Mutating a minibinder against a hemoglobin-like protein

The target was a hemoglobin-like protein from Pseudomonadota bacteria. Its site combined helices and connecting loops, with acidic, hydrophobic and basic side chains close together.

Target sequence: MTDADTETPNPERTPYAIVGGEAVVRKLVDTFYDQMDEDPDFFGIRKLHPPSLATSREKLYMFLTGWLGGPPLYTAEFGHPRLRARHLPFAIGEAERDQWMTCMTQAMEVVGIPPEMRTQLEASFANTADWMRNKDG

Starting sequence of the 74-residue minibinder: MNKKKVKKVYRILLDFFYKGPKNDDDFKELFKKVFRILESATFDDIKVYKKLIKIFLYVVIDYLRKKKKYIDVF

All structures and binding outcomes here were predictions from modeled complexes, not measurements.

At the start, the binder's first helix ran from the target's Asp37 and Glu38 to its Pro51, the third helix lay against target Pro40 and Phe43, and the C-terminal tail reached target Leu48, Phe63 and Arg86. Each mutant was made from the best design so far.

The binder was first modified through Val48Met, and its predicted affinity rose. Valine, on the third helix, had made no lasting contact with the target, whereas methionine reached target Pro40. The longer nonpolar side chain probably helped cover the proline ring. The mutation was carried forward.

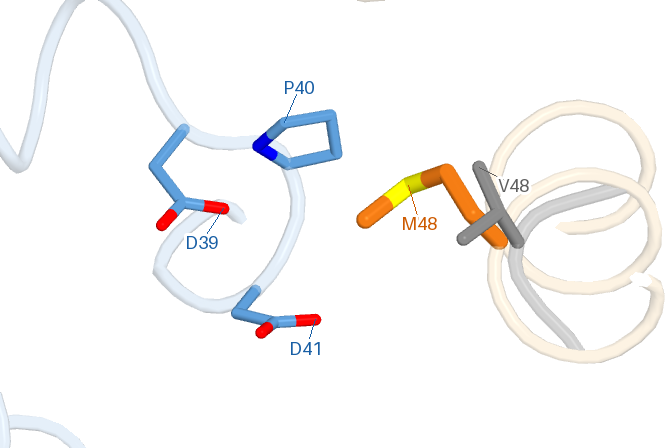
Val48Met near target Asp39, Pro40 and Asp41, with the old side chain gray, the new one orange and target residues blue. In every panel, a dashed line is a polar contact in that particular model; the text counts only contacts that most of the models share.

In the modeled complex, the Tyr18Glu mutant bound far less favorably than the best design so far and was dropped. This first-helix tyrosine had hydrogen-bonded to target Arg46 and the backbone of Arg46 and His49, while resting against Pro50 and Pro51. Glutamate kept the Pro51 contact and formed a salt bridge with Arg46, but apparently a charge pair could not replace the ring and its hydrogen bonds.

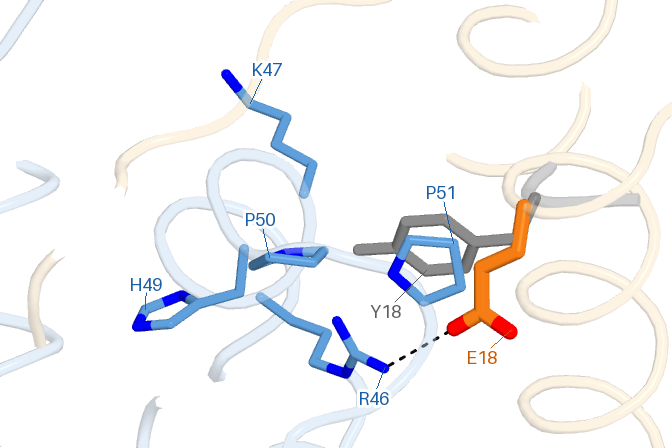
Tyr18Glu with target Arg46, His49, Pro50 and Pro51.

Together, Leu14Tyr and Phe17Glu were predicted to destabilize the complex greatly, and neither was kept. On the first helix, Leu14 had touched target Phe43 and Arg46, and Phe17 had lain along target Lys47. The mutant could not be placed reliably on the target, so crowding at position 14 and lost nonpolar contact at 17 remained guesses.

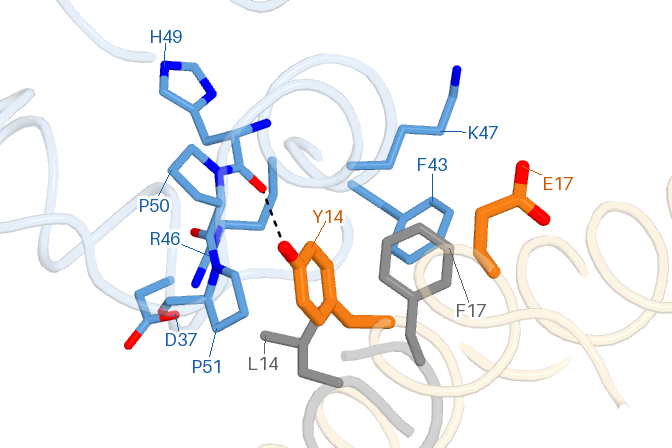
Leu14Tyr and Phe17Glu with target Phe43, Arg46 and Lys47.

According to the prediction, the Phe17Leu mutant bound worse than the best design so far, so phenylalanine stayed. Leucine still met target Lys47 and also touched Phe43, so the contacts alone did not explain the loss. A flat ring may have covered the lysine's hydrocarbon stem better than a branched chain did.

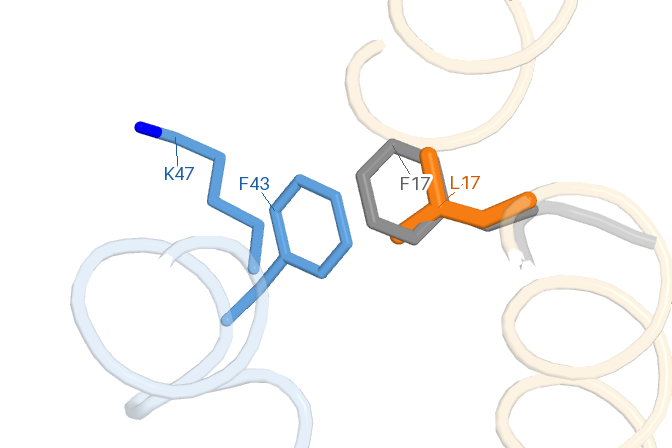
Phe17Leu with target Phe43 and Lys47.

With Tyr18Ile and Tyr58Arg, the binder's predicted affinity fell sharply, and the pair was discarded. Isoleucine lost the tyrosine's hydrogen bonds and touched only target Pro51. Arg58, on the third helix, still met target Phe43 and Lys47, but binder Met48 and Lys51 lost contact with target Pro40. The damage at position 18 was a plausible cause, though the mutations were not separated.

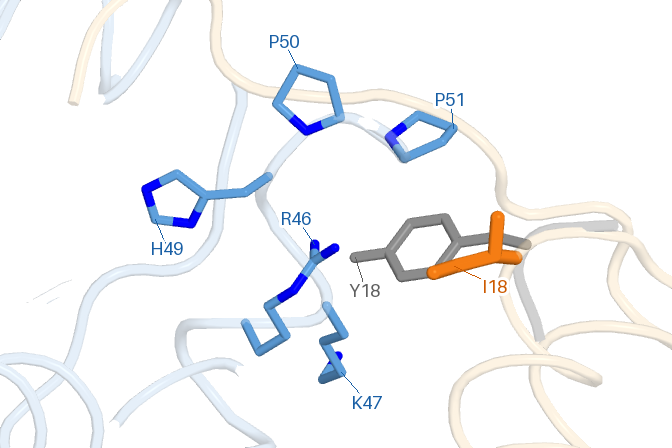
Tyr18Ile with target Arg46, His49, Pro50 and Pro51.

When modeled, the mutant carrying Leu52Ala and Tyr58Val bound about as favorably as the best design so far and did not replace it. Alanine no longer reached target Pro40, nor did binder Met48, and valine kept target Phe43 but lost Lys47. Meanwhile binder Phe17, Val59 and Asp62 came against target Phe43, perhaps compensating for the smaller side chains on the third helix.

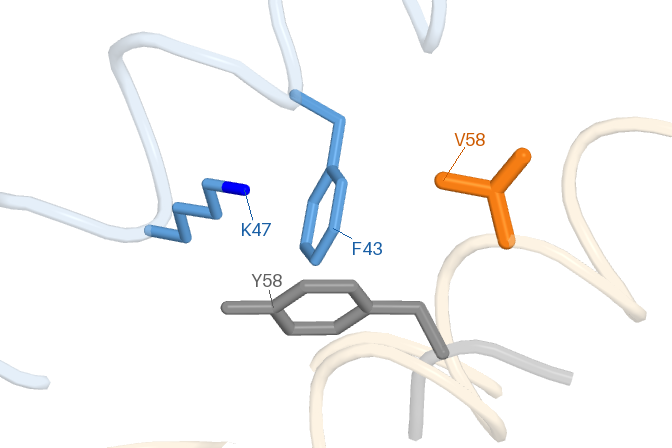
Tyr58Val with target Phe43 and Lys47.

The computed outcome of Leu14Lys with Ile55Met was a less stable complex, and both were set aside. Lysine traded leucine's packing for a salt bridge and a backbone hydrogen bond with target Asp37, but brought its positive charge near target Arg46. Met55, on the third helix, kept target Phe43 and lost Pro40, while binder Lys7 lost its salt bridge to target Glu38. The new charge pair seemingly did not repay these costs.

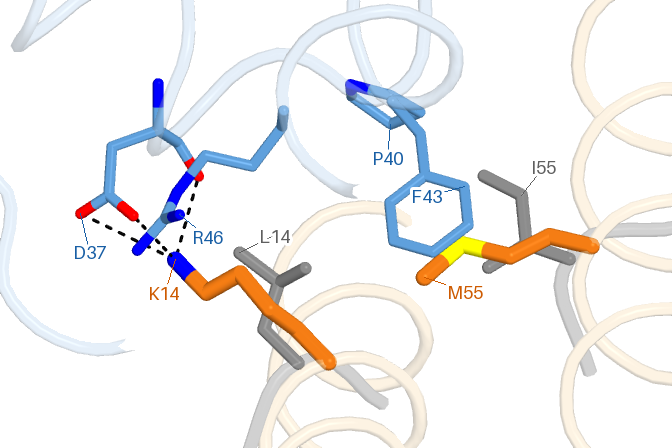
Leu14Lys and Ile55Met with target Asp37, Pro40, Phe43 and Arg46.

The Tyr10Arg mutant was predicted to bind far worse than the best design so far and was rejected. From the first helix, tyrosine had nestled against target Asp37 through Pro40 and Phe43, hydrogen-bonding to the backbone of Met36. Arginine might seem suited to such acidic neighbors, but no dependable arrangement of the complex emerged. The spot probably needed a ring's shape more than a complementary charge.

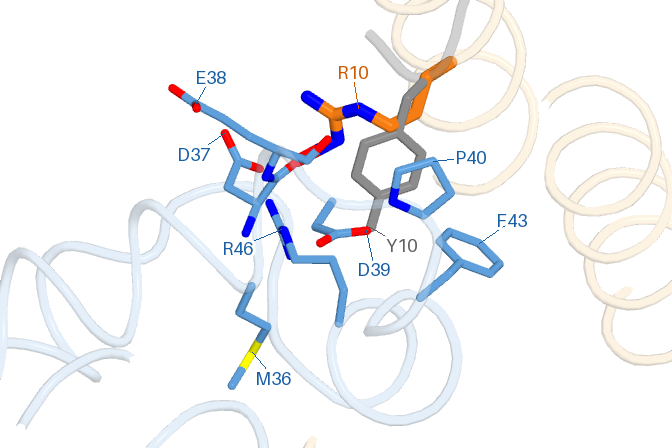
Tyr10Arg with target Met36 through Pro40 and Phe43.

Phe17Tyr and Leu64Lys were introduced together, and predicted affinity rose. Tyrosine preserved the ring's contact with target Lys47 and added a hydrogen bond to its backbone. In the tail, Ile71 gained contact with target His87, and Val73 with target Leu83. Position 64, on the third helix, had no persistent target contact before or after, making Tyr17 the likelier contributor, although it was not tested alone. Both mutations joined Met48 in the best design so far.

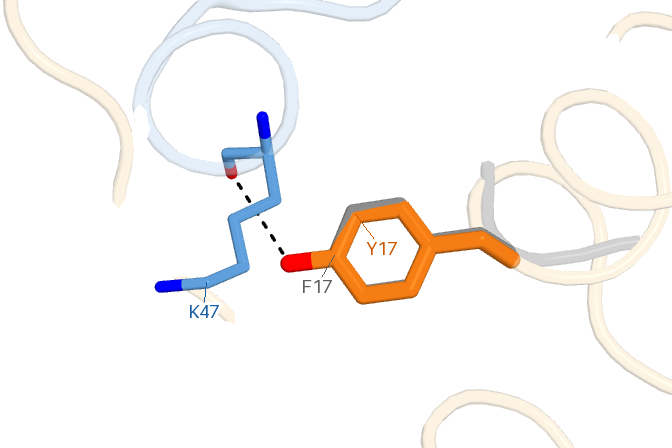
Phe17Tyr with target Lys47.

In the model, the mutant with Ile55Leu and Phe74Met bound about as favorably as the best design so far, which was retained. Leu55 kept target Phe43 but lost Pro40. The binder's terminal Phe74 had sat among target Lys59, Leu60, Phe63, Tyr74 and Leu83, its backbone hydrogen-bonded to His87. Methionine instead met target Phe63, Leu83, Trp100 and Met132, its backbone bonding to His49 and Trp100. Gains and losses may have balanced.

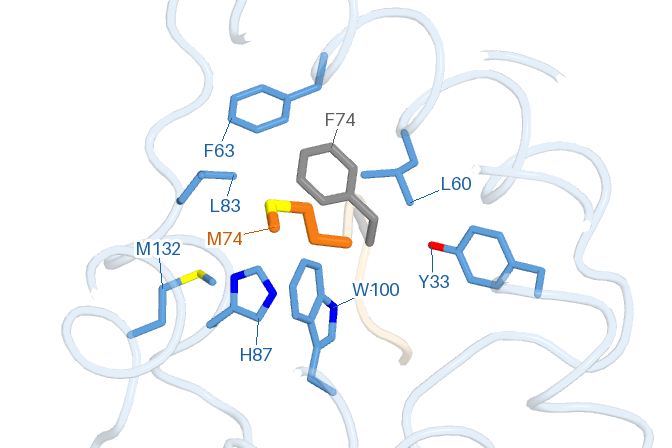
Phe74Met with target Phe63, Leu83, His87, Trp100 and Met132.

Asp72Asn with Phe74Asp left the predicted stability of the complex about unchanged, and neither was adopted. Position 72 gave up a salt bridge to target Arg86 and a hydrogen bond to Lys59, bonding to Ser56 instead. Asp74 found no regular partner, and binder Val73 lost its contacts too. That so much could go at little cost suggested that the tail's tip contributed little.

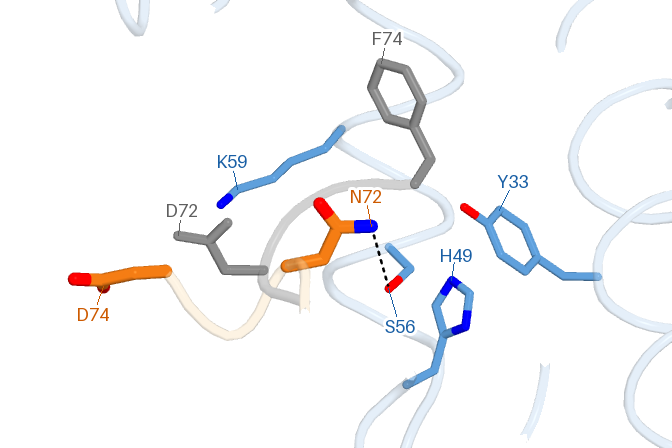
Asp72Asn and Phe74Asp with target Tyr33, His49, Ser56 and Lys59, the old binder overlaid on the new pose.

By prediction, the mutant combining Leu14Ile and Tyr18Arg bound worse than the best design so far and was not kept. Isoleucine held target Asp37 and Phe43 but lost Arg46. Arginine only grazed target Asp37, Arg46 and Pro51, without tyrosine's hydrogen bonds, and binder Arg11 lost its salt bridge to target Asp37. Losing Tyr18 was again a likely cause, though Ile14 could have contributed.

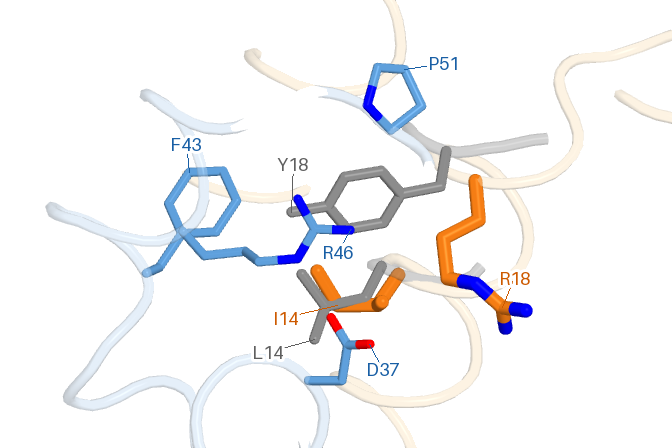
Leu14Ile and Tyr18Arg with target Asp37, Phe43, Arg46 and Pro51, the old binder overlaid on the new pose.

When the binder was modified through Leu52Gln, its predicted affinity fell, so leucine stayed. Glutamine touched target Pro40 as leucine had, though binder Leu14 lost contact with target Asp37. Since alanine had been tolerated here alongside Tyr58Val, the cost may have come from placing a polar amide against the proline rather than from removing leucine.

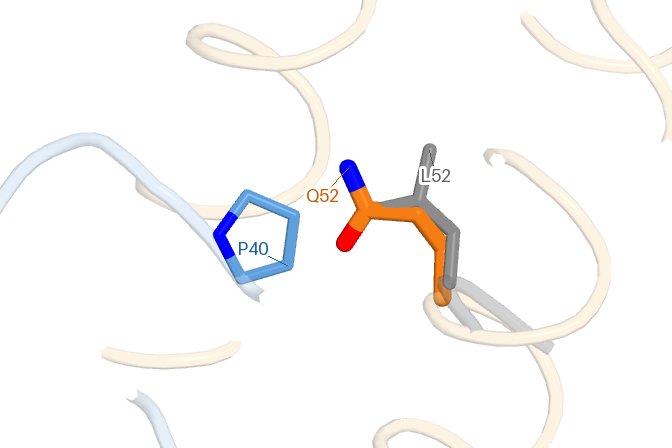
Leu52Gln with target Pro40.

Modeled with the target, the Tyr10Phe and Phe74Ser mutant bound about as favorably as the best design so far and was not carried forward. Phenylalanine lost the hydrogen bond to target Met36 but preserved the ring's packing, suggesting that the ring mattered more than the hydroxyl. Ser74 exchanged its predecessor's hydrophobic contacts for a hydrogen bond to target Tyr33, again consistent with a tolerant tip.

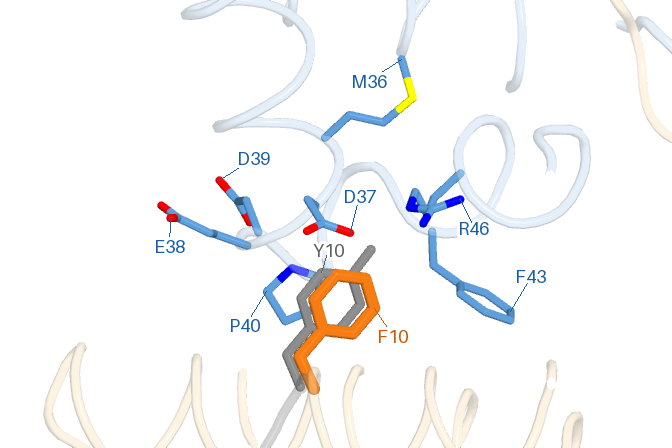
Tyr10Phe with target Met36 through Pro40 and Phe43.

Leu13Ile was computed to destabilize the complex and was dropped. Neither side chain at this first-helix position consistently touched the target. However, binder Tyr10 lost its hydrogen bond to target Met36 and binder Leu14 lost target Asp37, while binder Val59 gained target Phe43. The cause was unclear, though isoleucine branches close to the backbone and may have shifted the helix.

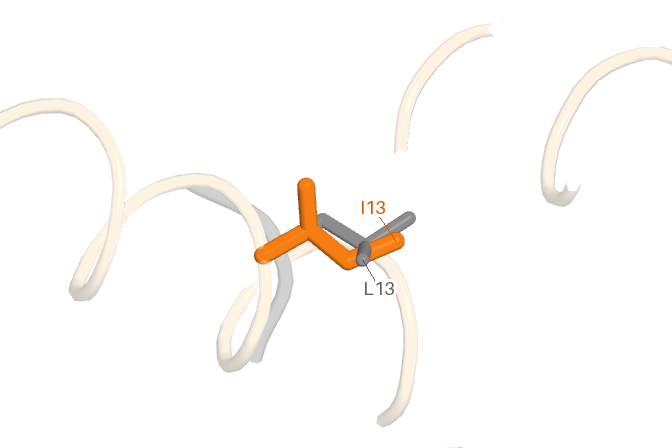
Leu13Ile, with no target residue near enough to be drawn.

According to the prediction, the mutant with Tyr10Gln and Tyr18Glu bound far worse than the best design so far, and it was discarded. Glutamine retained only target Pro40. Glutamate again paired with target Arg46 in place of tyrosine's hydrogen bonds, and binder Arg11 came near that same positive residue. Tyr18Glu had been very costly alone, so glutamine's share could not be judged.

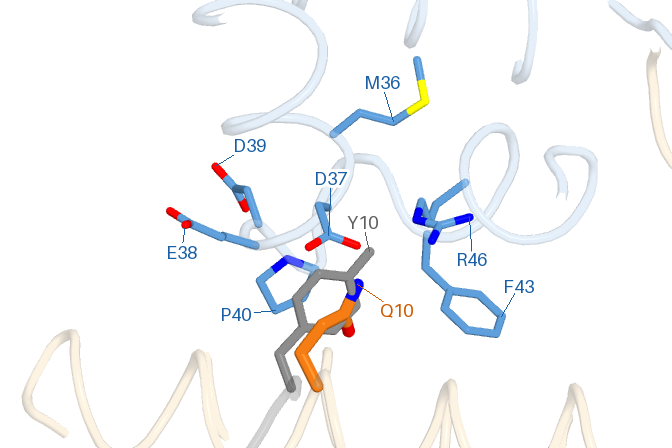
Tyr10Gln with target Met36 through Pro40 and Phe43.

With Asp15Asn, the binder's predicted affinity held about steady, and the mutation was not adopted. Neither residue at this first-helix position engaged the target in a sustained way, which probably explained why removing the charge mattered little.

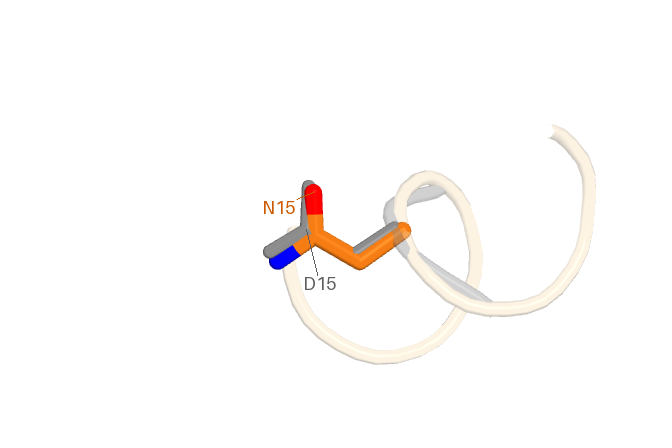
Asp15Asn, with no target residue close enough to be shown.

The best design overall carried Val48Met, Phe17Tyr and Leu64Lys. It was predicted to bind far better than the starting design, and its interface was modeled with confidence.

Final sequence: MNKKKVKKVYRILLDFYYKGPKNDDDFKELFKKVFRILESATFDDIKMYKKLIKIFLYVVIDYKRKKKKYIDVF

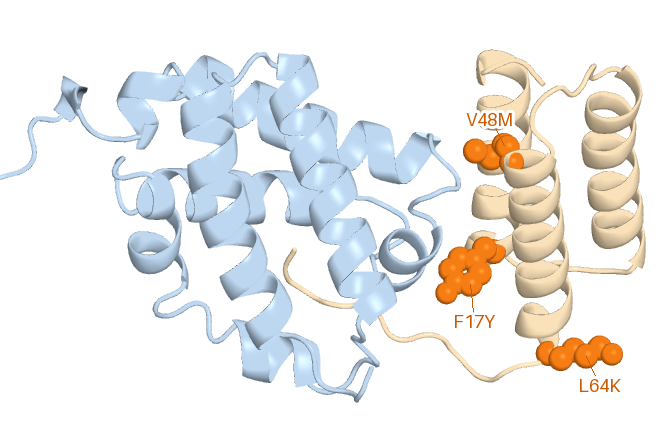
The whole final complex, with the target pale blue, the binder pale orange and side chains that differ from the start as orange spheres.

The predictions favored a binder anchored by aromatic side chains on its first helix. Position 10 appeared to need a ring against the target's Asp37 to Pro40 stretch and Phe43. Position 18 called for tyrosine, hydrogen-bonded to target Arg46 and His49, since every mutant lacking it fared worse. At 17, the preference was for a ring along target Lys47, probably best a tyrosine able to reach the backbone. Around these anchors, the models favored leucine at 13 and 14, and nonpolar cover for target Pro40 and Phe43 from binder Met48, Leu52 and Ile55.

The changes to avoid, by these predictions, were trading an anchoring ring for a charge, even a complementary one, placing a polar amide at 52, and probably bringing positive charge near target Arg46. Binder positions 15, 72 and 74 appeared permissive, so the target seemed to ask much more of the helices' rings and nonpolar packing than of the tip of the tail.